A methionine on one strand of the target, a MoaF-like domain-containing protein from Cytophagales, lies within reach of both the heavy chain (HC) and light chain (LC) of the starting antibody Fv. All structures and binding effects here are computed, not measured, and may be mistaken. Numbering is sequential along each chain.

Target sequence: MKLLSIVAMLLTTATALAQTPANSSAVQNKVWHYSLSGYEVDMTYLSDTTLRWQDKTRDETDPCKTHRLSDHTLLVGWYESDKTFVSLYSDFATGEAYCHVFRPDGKIIPMKGTLVPKK

Starting Fv: VH: EVQLVESGGGLVQPGGSLRLSCAASGFTLSSGSMHWVRQAPGKGLEWVAYILLDTGDTSYADSVKGRFTISADTSKNTAYLQMNSLRAEDTAVYYCARYYYTNDELLGYWGQGTLVTVSS VL: DIQMTQSPSSLSASVGDRVTITCRASQSIGKALAWYQQKPGKAPKLLIYSADSLQSGVPSRFSGSRSGTDFTLTISSLQPEDFATYYCQQDDFISFTFGQGTKVEIK

Structure prediction before any mutation:
Amino acid sequence: MKLLSIVAMLLTTATALAQTPANSSAVQNKVWHYSLSGYEVDMTYLSDTTLRWQDKTRDETDPCKTHRLSDHTLLVGWYESDKTFVSLYSDFATGEAYCHVFRPDGKIIPMKGTLVPKK
Amino acid sequence: EVQLVESGGGLVQPGGSLRLSCAASGFTLSSGSMHWVRQAPGKGLEWVAYILLDTGDTSYADSVKGRFTISADTSKNTAYLQMNSLRAEDTAVYYCARYYYTNDELLGYWGQGTLVTVSS
Amino acid sequence: DIQMTQSPSSLSASVGDRVTITCRASQSIGKALAWYQQKPGKAPKLLIYSADSLQSGVPSRFSGSRSGTDFTLTISSLQPEDFATYYCQQDDFISFTFGQGTKVEIK
Repeated sequence: MKLLSIVAMLLTTATALAQTPANSSAVQNKVWHYSLSGYEVDMTYLSDTTLRWQDKTRDETDPCKTHRLSDHTLLVGWYESDKTFVSLYSDFATGEAYCHVFRPDGKIIPMKGTLVPKK
Repeated sequence: EVQLVESGGGLVQPGGSLRLSCAASGFTLSSGSMHWVRQAPGKGLEWVAYILLDTGDTSYADSVKGRFTISADTSKNTAYLQMNSLRAEDTAVYYCARYYYTNDELLGYWGQGTLVTVSS
Repeated sequence: DIQMTQSPSSLSASVGDRVTITCRASQSIGKALAWYQQKPGKAPKLLIYSADSLQSGVPSRFSGSRSGTDFTLTISSLQPEDFATYYCQQDDFISFTFGQGTKVEIK
């Protein structure tokens, strides 16, 4: 499915898409373990607008914005409390993940890896 | 056994160049980060640079930006620090370190260091 | 950049003393702080990670704590092998700022 078709579906059929959560019941409120360029983090998608992330040093719940790109792919963006912005792509069918981390000093850090459900 | 061994240190004049190597054994350099950390004689530790091994992303301390270049050759299981336009304040022991962060622990390995002396 | 301000710069103590070293971050870093021990001519050795988690093989007399942006390393009963320089470090995956160090010397 073309990216333009996904965007058009979100914009032209807003009633149906707006009532369908971007996070499905297979994704929402479950813990997902990510491995991104040698950095491991647990993600919980609490709603389309709220997520929790936890690594060995931090446990933080932040507001987010969610795009459902397909039945099994999400693009989620959020600011962390230190003003770092994260754009995270997740494919829940293949277990592939990619992100850009935007530091407050203007550095953009590309990371990639995998995600799996946490037992 | 996991080991990191630095080499390439020595005496160099100001404005000169050196290339440091960090050879890894006991694991394959494929993901995670590699760092250079230096310590001037009688001084504290100063982070210098990192590279993310799978994306190639790099970052540098302001004190070395534009003069030093970190790189890695995964086929040789080795990371490098190319140091150009060396100054007296670059005199230090240079450590390489490898970091991999799990949810349960920090897996950090350090070499023993190599001495760089920048002197007329 | 985040700055780590470590204090004191040095201290003198006797075997058996309780030793406390403080590190303050210039902004919030959560629990992303490690403590290292370094002896002359040696690479740093990790003692504490995630502010208060003891590294495997490190004696239980070492402990770490956090209050906001203030972090503390405590040695409950100083031993002869504990005379060294101690560093705090922000241990965020992509940011590695060190404190200036604290030298612990024999009184």

The first variant combines LC Gly30→Trp in CDR-L1 with LC Phe93→Met in CDR-L3, and the predicted call is much worse. In the parent sequence, Gly30 grazes target Thr57 and Arg58, while Phe93 rests against target Gly38, Tyr39 and Met111. The variant cannot be placed reliably on the target, so either the added bulk or the lost ring could be responsible. Neither mutation is kept.

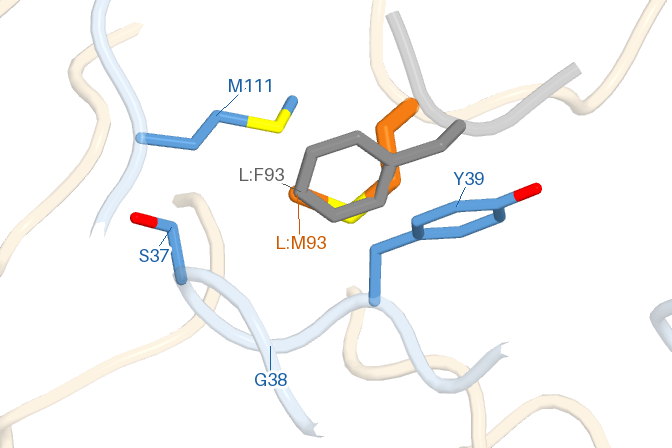
LC Phe93→Met near target Gly38, Tyr39 and Met111, with the old side chain gray, the new one orange and target residues blue. In every panel, a dashed line is a polar contact in that particular model; the discussion ignores those that don't recur across predictions.

The bottom line on HC Ser31→Thr with HC Asp104→Gly is improved predicted binding. In CDR-H1, Ser31 has no stable contact, whereas Thr31 just reaches target Ser37 and Gly38. Position 104 only brushes target Lys56 either way, but glycine may let CDR-H3 settle differently. HC Tyr101 takes over the packing against target Glu40 from HC Thr102 and loses its backbone hydrogen bond with target Gly38, while HC Glu105 comes to lie against Lys56. Both mutations enter the parent sequence, with the credit undivided.

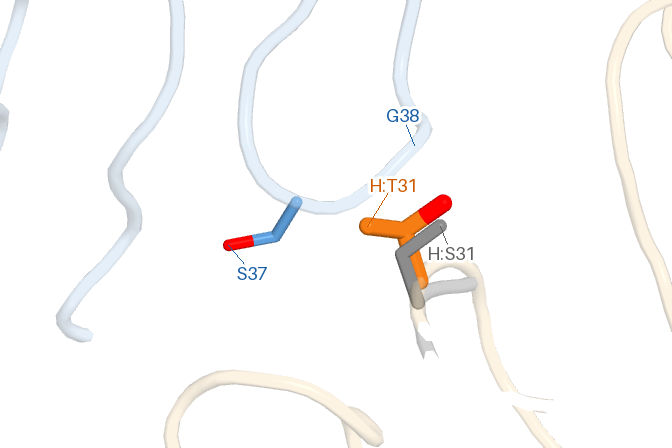
HC Ser31→Thr beside target Ser37 and Gly38.

Provided HC Asn103→Ile and HC Glu105→Tyr are present in CDR-H3, the binder's hold is expected to loosen. Ile103 loses the faint contact of Asn103 with target Lys56. Tyr105 lies along target Lys56 and Thr57 and hydrogen-bonds to their backbone, but gives up the salt bridge from Glu105 to Lys56. LC Ile94 gains contact with target Arg103, LC Ala32 leaves Thr57, and LC Asp92 approaches the like-charged target Asp82. The electrostatic costs may outweigh the new contacts, and the parent sequence stands.

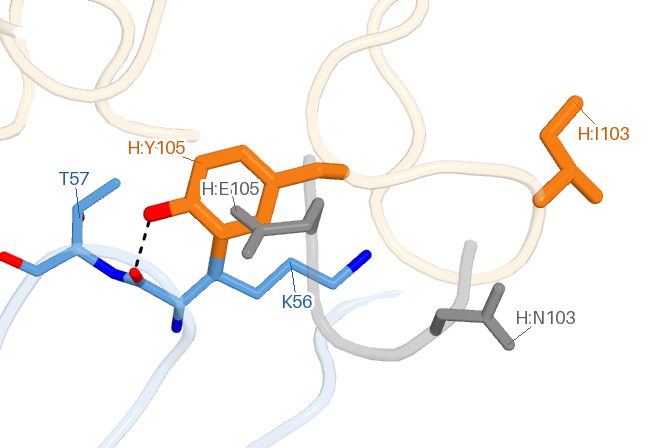
HC Glu105→Tyr and HC Asn103→Ile with target Lys56 and Thr57.

According to the prediction, HC Leu52→Arg with HC Tyr101→Ile makes the binder far worse at holding the target. Leu52, in CDR-H2, sits at the edge of the largely nonpolar target stretch Ile109, Pro110 and Met111, and Tyr101 lies against target Tyr39 and Glu40. No dependable complex emerges. A long charged side chain may suit that stretch poorly, or a β-branched residue may disturb CDR-H3. Both are discarded.

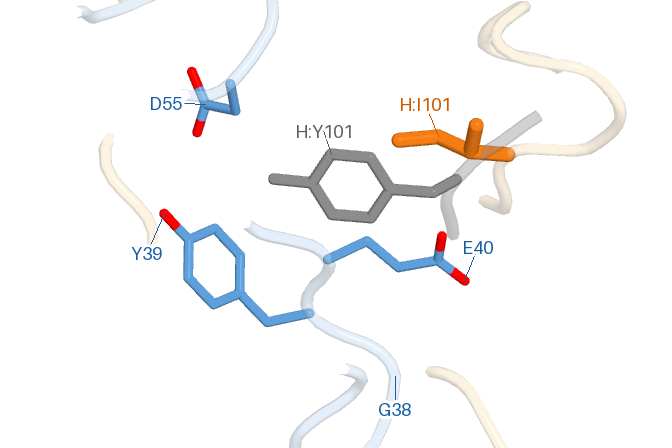
HC Tyr101→Ile near target Gly38, Tyr39 and Glu40, overlaid on the parent pose.

For HC Thr31→His, the computed call is much worse. Thr31 skims target Ser37 and Gly38, and with histidine the binding mode becomes uncertain. Since serine and threonine are both accommodated, the imidazole ring is plausibly too large so close to the target loop. Thr31 stays.

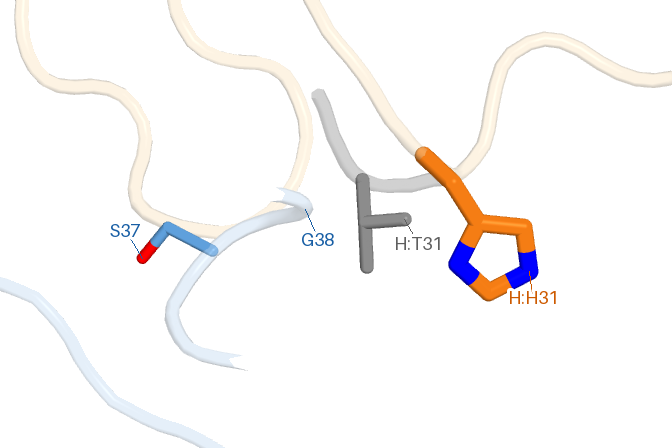
HC Thr31→His beside target Ser37 and Gly38, overlaid on the parent pose.

For HC Asp57→Phe with LC Gly30→Phe, the bottom line is stronger predicted binding. In CDR-H2, Asp57 touches target Pro110 and forms a salt bridge with target Lys107. Phe57 trades that bridge for a nonpolar fit against target Ile109 and Pro110. LC Phe30 turns a glancing contact into packing against target Arg58, whose long side chain is a good partner for a ring.

CDR-H3 also gains backbone hydrogen bonds, from HC Tyr101 to target Gly38 and from HC Asn103 and Gly104 to target Glu40. Those from HC Gly32 to target Ser37 and HC Thr58 to Lys107 are lost, as is the packing of HC Glu105 against target Lys56. Both phenylalanines join the parent sequence, though their separate contributions are unknown.

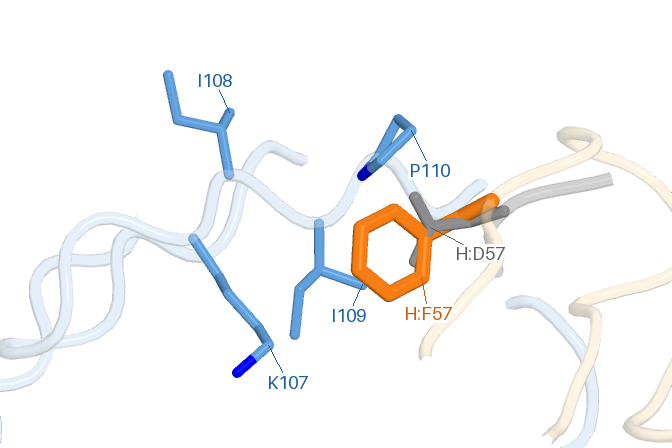
HC Asp57→Phe with target Lys107, Ile108, Ile109 and Pro110.

With LC Ser50→Trp present, the modelled hold loosens sharply. Ser50, in CDR-L2, already sits against target Lys56, and the variant yields no trustworthy placement. There is probably too little room for an indole beside this target loop, and serine is retained.

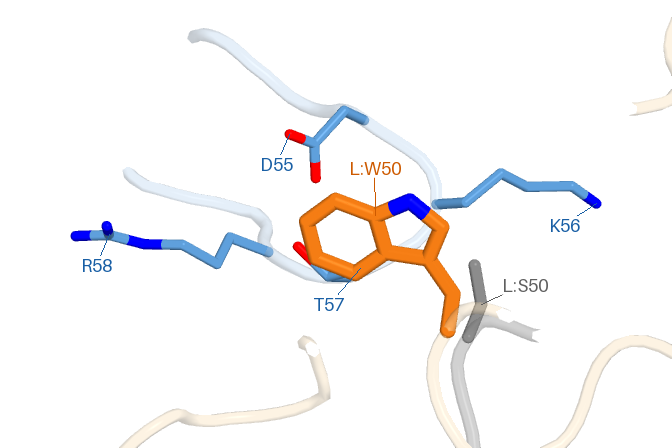
LC Ser50→Trp near target Asp55, Lys56, Thr57 and Arg58, overlaid on the parent pose.

The prediction is that HC Thr102→Val with LC Phe30→Trp leaves the binder worse at holding the target. Valine removes a hydroxyl and the marginal contact with target Glu40. Trp30 keeps target Arg58 and extends to target Asp59 and Glu60, but a nonpolar ring may gain little by covering acidic residues. The contacts do not settle which mutation is costly, and neither is adopted.

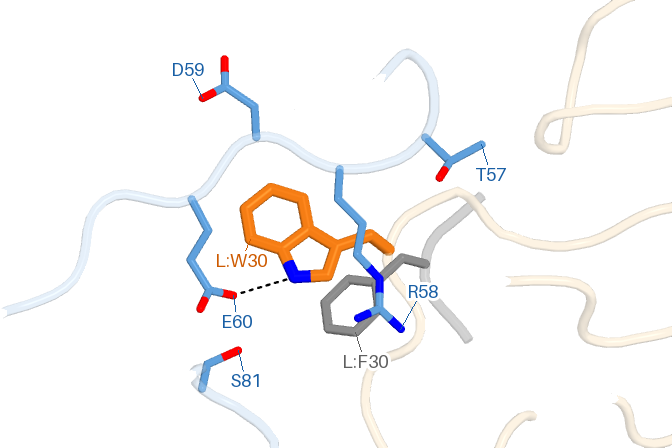
LC Phe30→Trp with target Arg58, Asp59 and Glu60.

On HC Asp54→Tyr, the predicted call is much worse. Asp54, in CDR-H2, hydrogen-bonds to target Ser37 and nestles between it and target Lys112. With tyrosine the Fv binds in a different orientation, and the ring meets target Gly95, Glu96 and Thr114. The short polar side chain appears to help fix the original arrangement, and it remains.

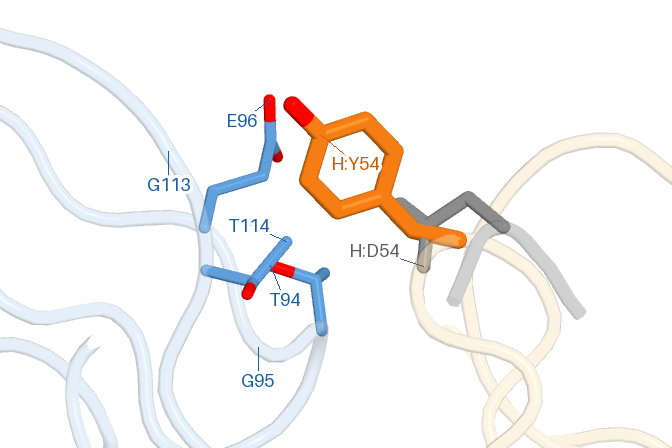
HC Asp54→Tyr near target Gly95, Glu96 and Thr114, with the parent binder overlaid on the variant's pose.

The bottom line on HC Gly32→Asn with HC Thr55→Asp is far poorer predicted binding. Gly32, in CDR-H1, lies at the fringe of target Ser37 and Gly38. Thr55, in CDR-H2, hydrogen-bonds to the backbone of target Pro110 and fits against Pro110, Met111 and Lys112. The variant has no well-defined complex. Asparagine may crowd the target loop, or aspartate may put a charge where threonine's hydroxyl and methyl fit. The parent sequence is unchanged.

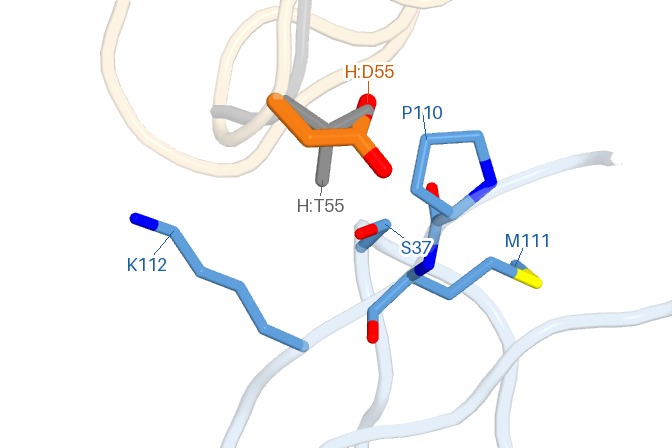
HC Thr55→Asp near target Pro110, Met111 and Lys112, overlaid on the parent pose.

When HC Tyr101→Met and HC Asn103→Arg are both present, the hold is expected to weaken greatly. Met101 preserves the backbone hydrogen bond with target Gly38 and the contact with target Glu40, and also reaches target Lys56. Arg103 loses the backbone hydrogen bond that Asn103 makes to Glu40 and only brushes that residue, despite its opposite charge. The pair is not carried forward.

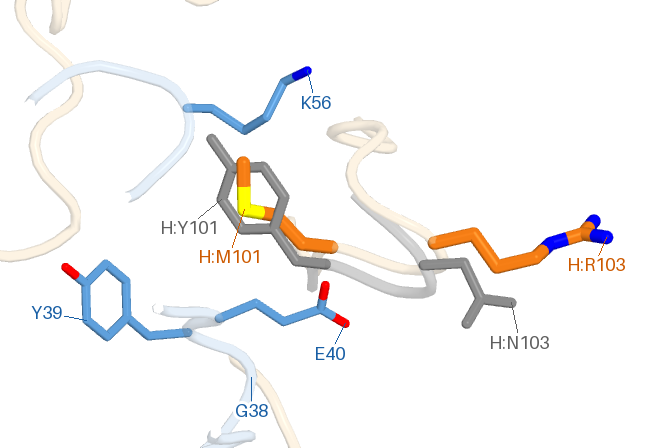
HC Tyr101→Met and HC Asn103→Arg with target Gly38, Glu40 and Lys56.

According to the prediction, HC Tyr101→Leu with the framework mutation LC Tyr49→Trp makes the binder much worse at holding the target. Leu101 keeps the backbone bond with target Gly38 but no longer lies against target Glu40, and HC Asn103 loses its bond to Glu40. Trp49 presses on target Lys56, which Tyr49 only skims, while LC Ser50 exchanges its packing there for a hydrogen bond to the Lys56 backbone. These gains seem not to repay the losses at Glu40, and both mutations are dropped.

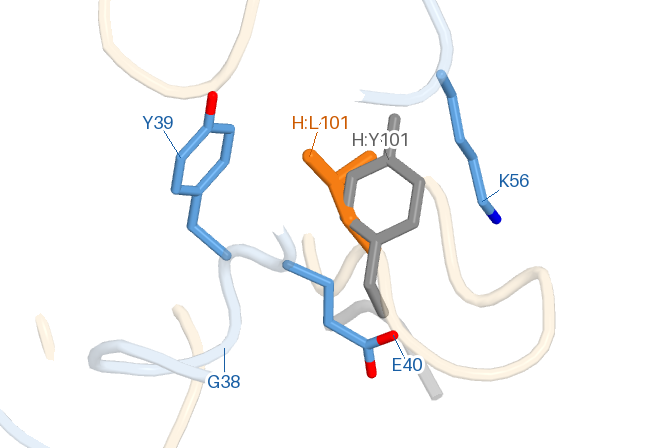
HC Tyr101→Leu with target Gly38, Tyr39, Glu40 and Lys56.

For LC Phe30→Glu with LC Phe93→Tyr, the modelled call is much worse. Glu30 still lies against target Arg58 but brings its charge close to target Glu60. Tyr93 keeps the contacts of Phe93 with target Gly38, Tyr39 and Met111, while the bond from HC Asn103 to target Glu40 disappears. Repulsion is a plausible cause, though a cost from the added hydroxyl cannot be excluded. Both phenylalanines stay.

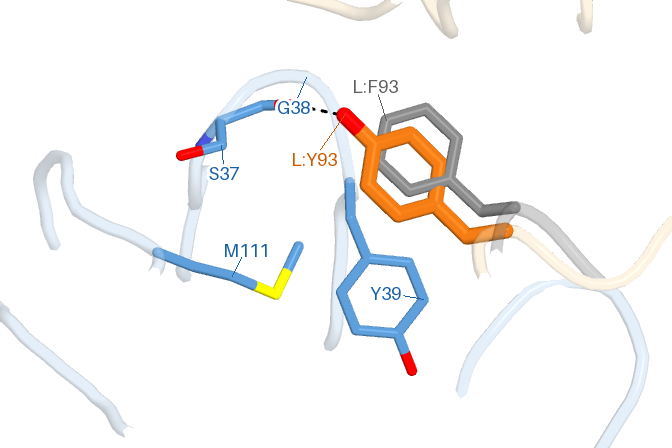
LC Phe93→Tyr with target Gly38, Tyr39 and Met111.

On LC Ser53→Arg, the bottom line is poorer predicted binding. Both side chains at this CDR-L2 position make only passing contact with target Lys56, and HC Asn103 again loses its bond to target Glu40. Extra positive charge near the lysine may be unwelcome, but the local contacts offer no clear explanation. Ser53 is kept.

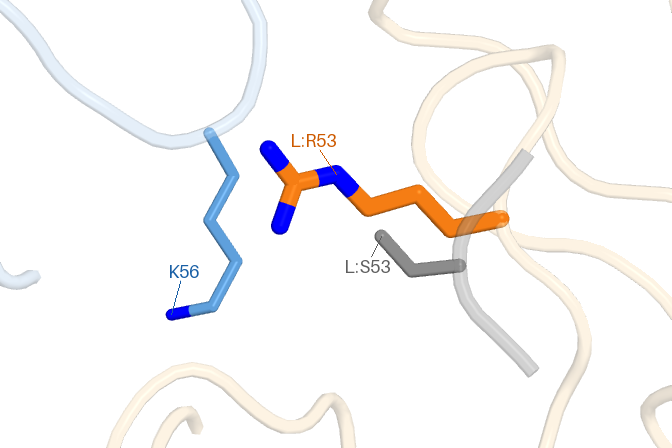
LC Ser53→Arg beside target Lys56.

Provided HC Tyr101→Met is the sole mutation, the binder's hold is predicted to tighten. Like tyrosine, methionine makes the backbone bond with target Gly38 and rests against target Glu40, so the contacts do not explain the gain. A flexible, unbranched side chain may simply fit more easily. The result points to HC Arg103 as the liability in the earlier pairing, and Met101 enters the parent sequence.

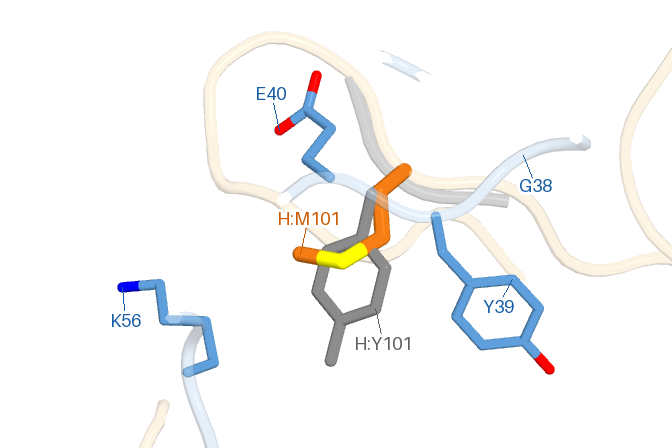
HC Tyr101→Met with target Gly38, Tyr39, Glu40 and Lys56.

This variant is the best overall, with a confidently modelled interface and far better predicted binding than the start. It carries HC Ser31→Thr, Asp57→Phe, Tyr101→Met and Asp104→Gly, together with LC Gly30→Phe.

Final Fv: VH: EVQLVESGGGLVQPGGSLRLSCAASGFTLSTGSMHWVRQAPGKGLEWVAYILLDTGFTSYADSVKGRFTISADTSKNTAYLQMNSLRAEDTAVYYCARYYMTNGELLGYWGQGTLVTVSS VL: DIQMTQSPSSLSASVGDRVTITCRASQSIFKALAWYQQKPGKAPKLLIYSADSLQSGVPSRFSGSRSGTDFTLTISSLQPEDFATYYCQQDDFISFTFGQGTKVEIK

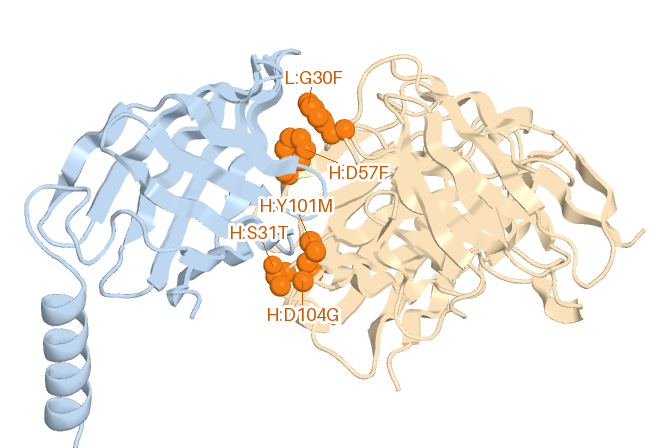
The final complex, with the target pale blue, the binder pale orange and side chains that differ from the start as orange spheres.

The predictions favor nonpolar cover for the target strand from Ile108 to Met111, supplied by HC Leu52 and Phe57 and LC Phe93 and Ile94, with the short polar HC Asp54 and Thr55 hydrogen-bonding to target Ser37 and the Pro110 backbone. At target Gly38 and Glu40, they favor a small HC Thr31, which bonds to the Gly38 backbone in the final model, and a CDR-H3 that offers backbone hydrogen bonds through Met101, Asn103 and Gly104. At target Lys56 to Arg58, they favor a small LC Ser50, the backbone bond from LC Lys31 to Thr57, and phenylalanine at LC 30.

The same predictions argue against large rings at HC 31, HC 54 and LC 50, and against arginine at HC 103 or LC 53. Less certainly, they disfavor an acidic side chain near target Glu60 and mutations that cost HC Asn103 its backbone bond to target Glu40.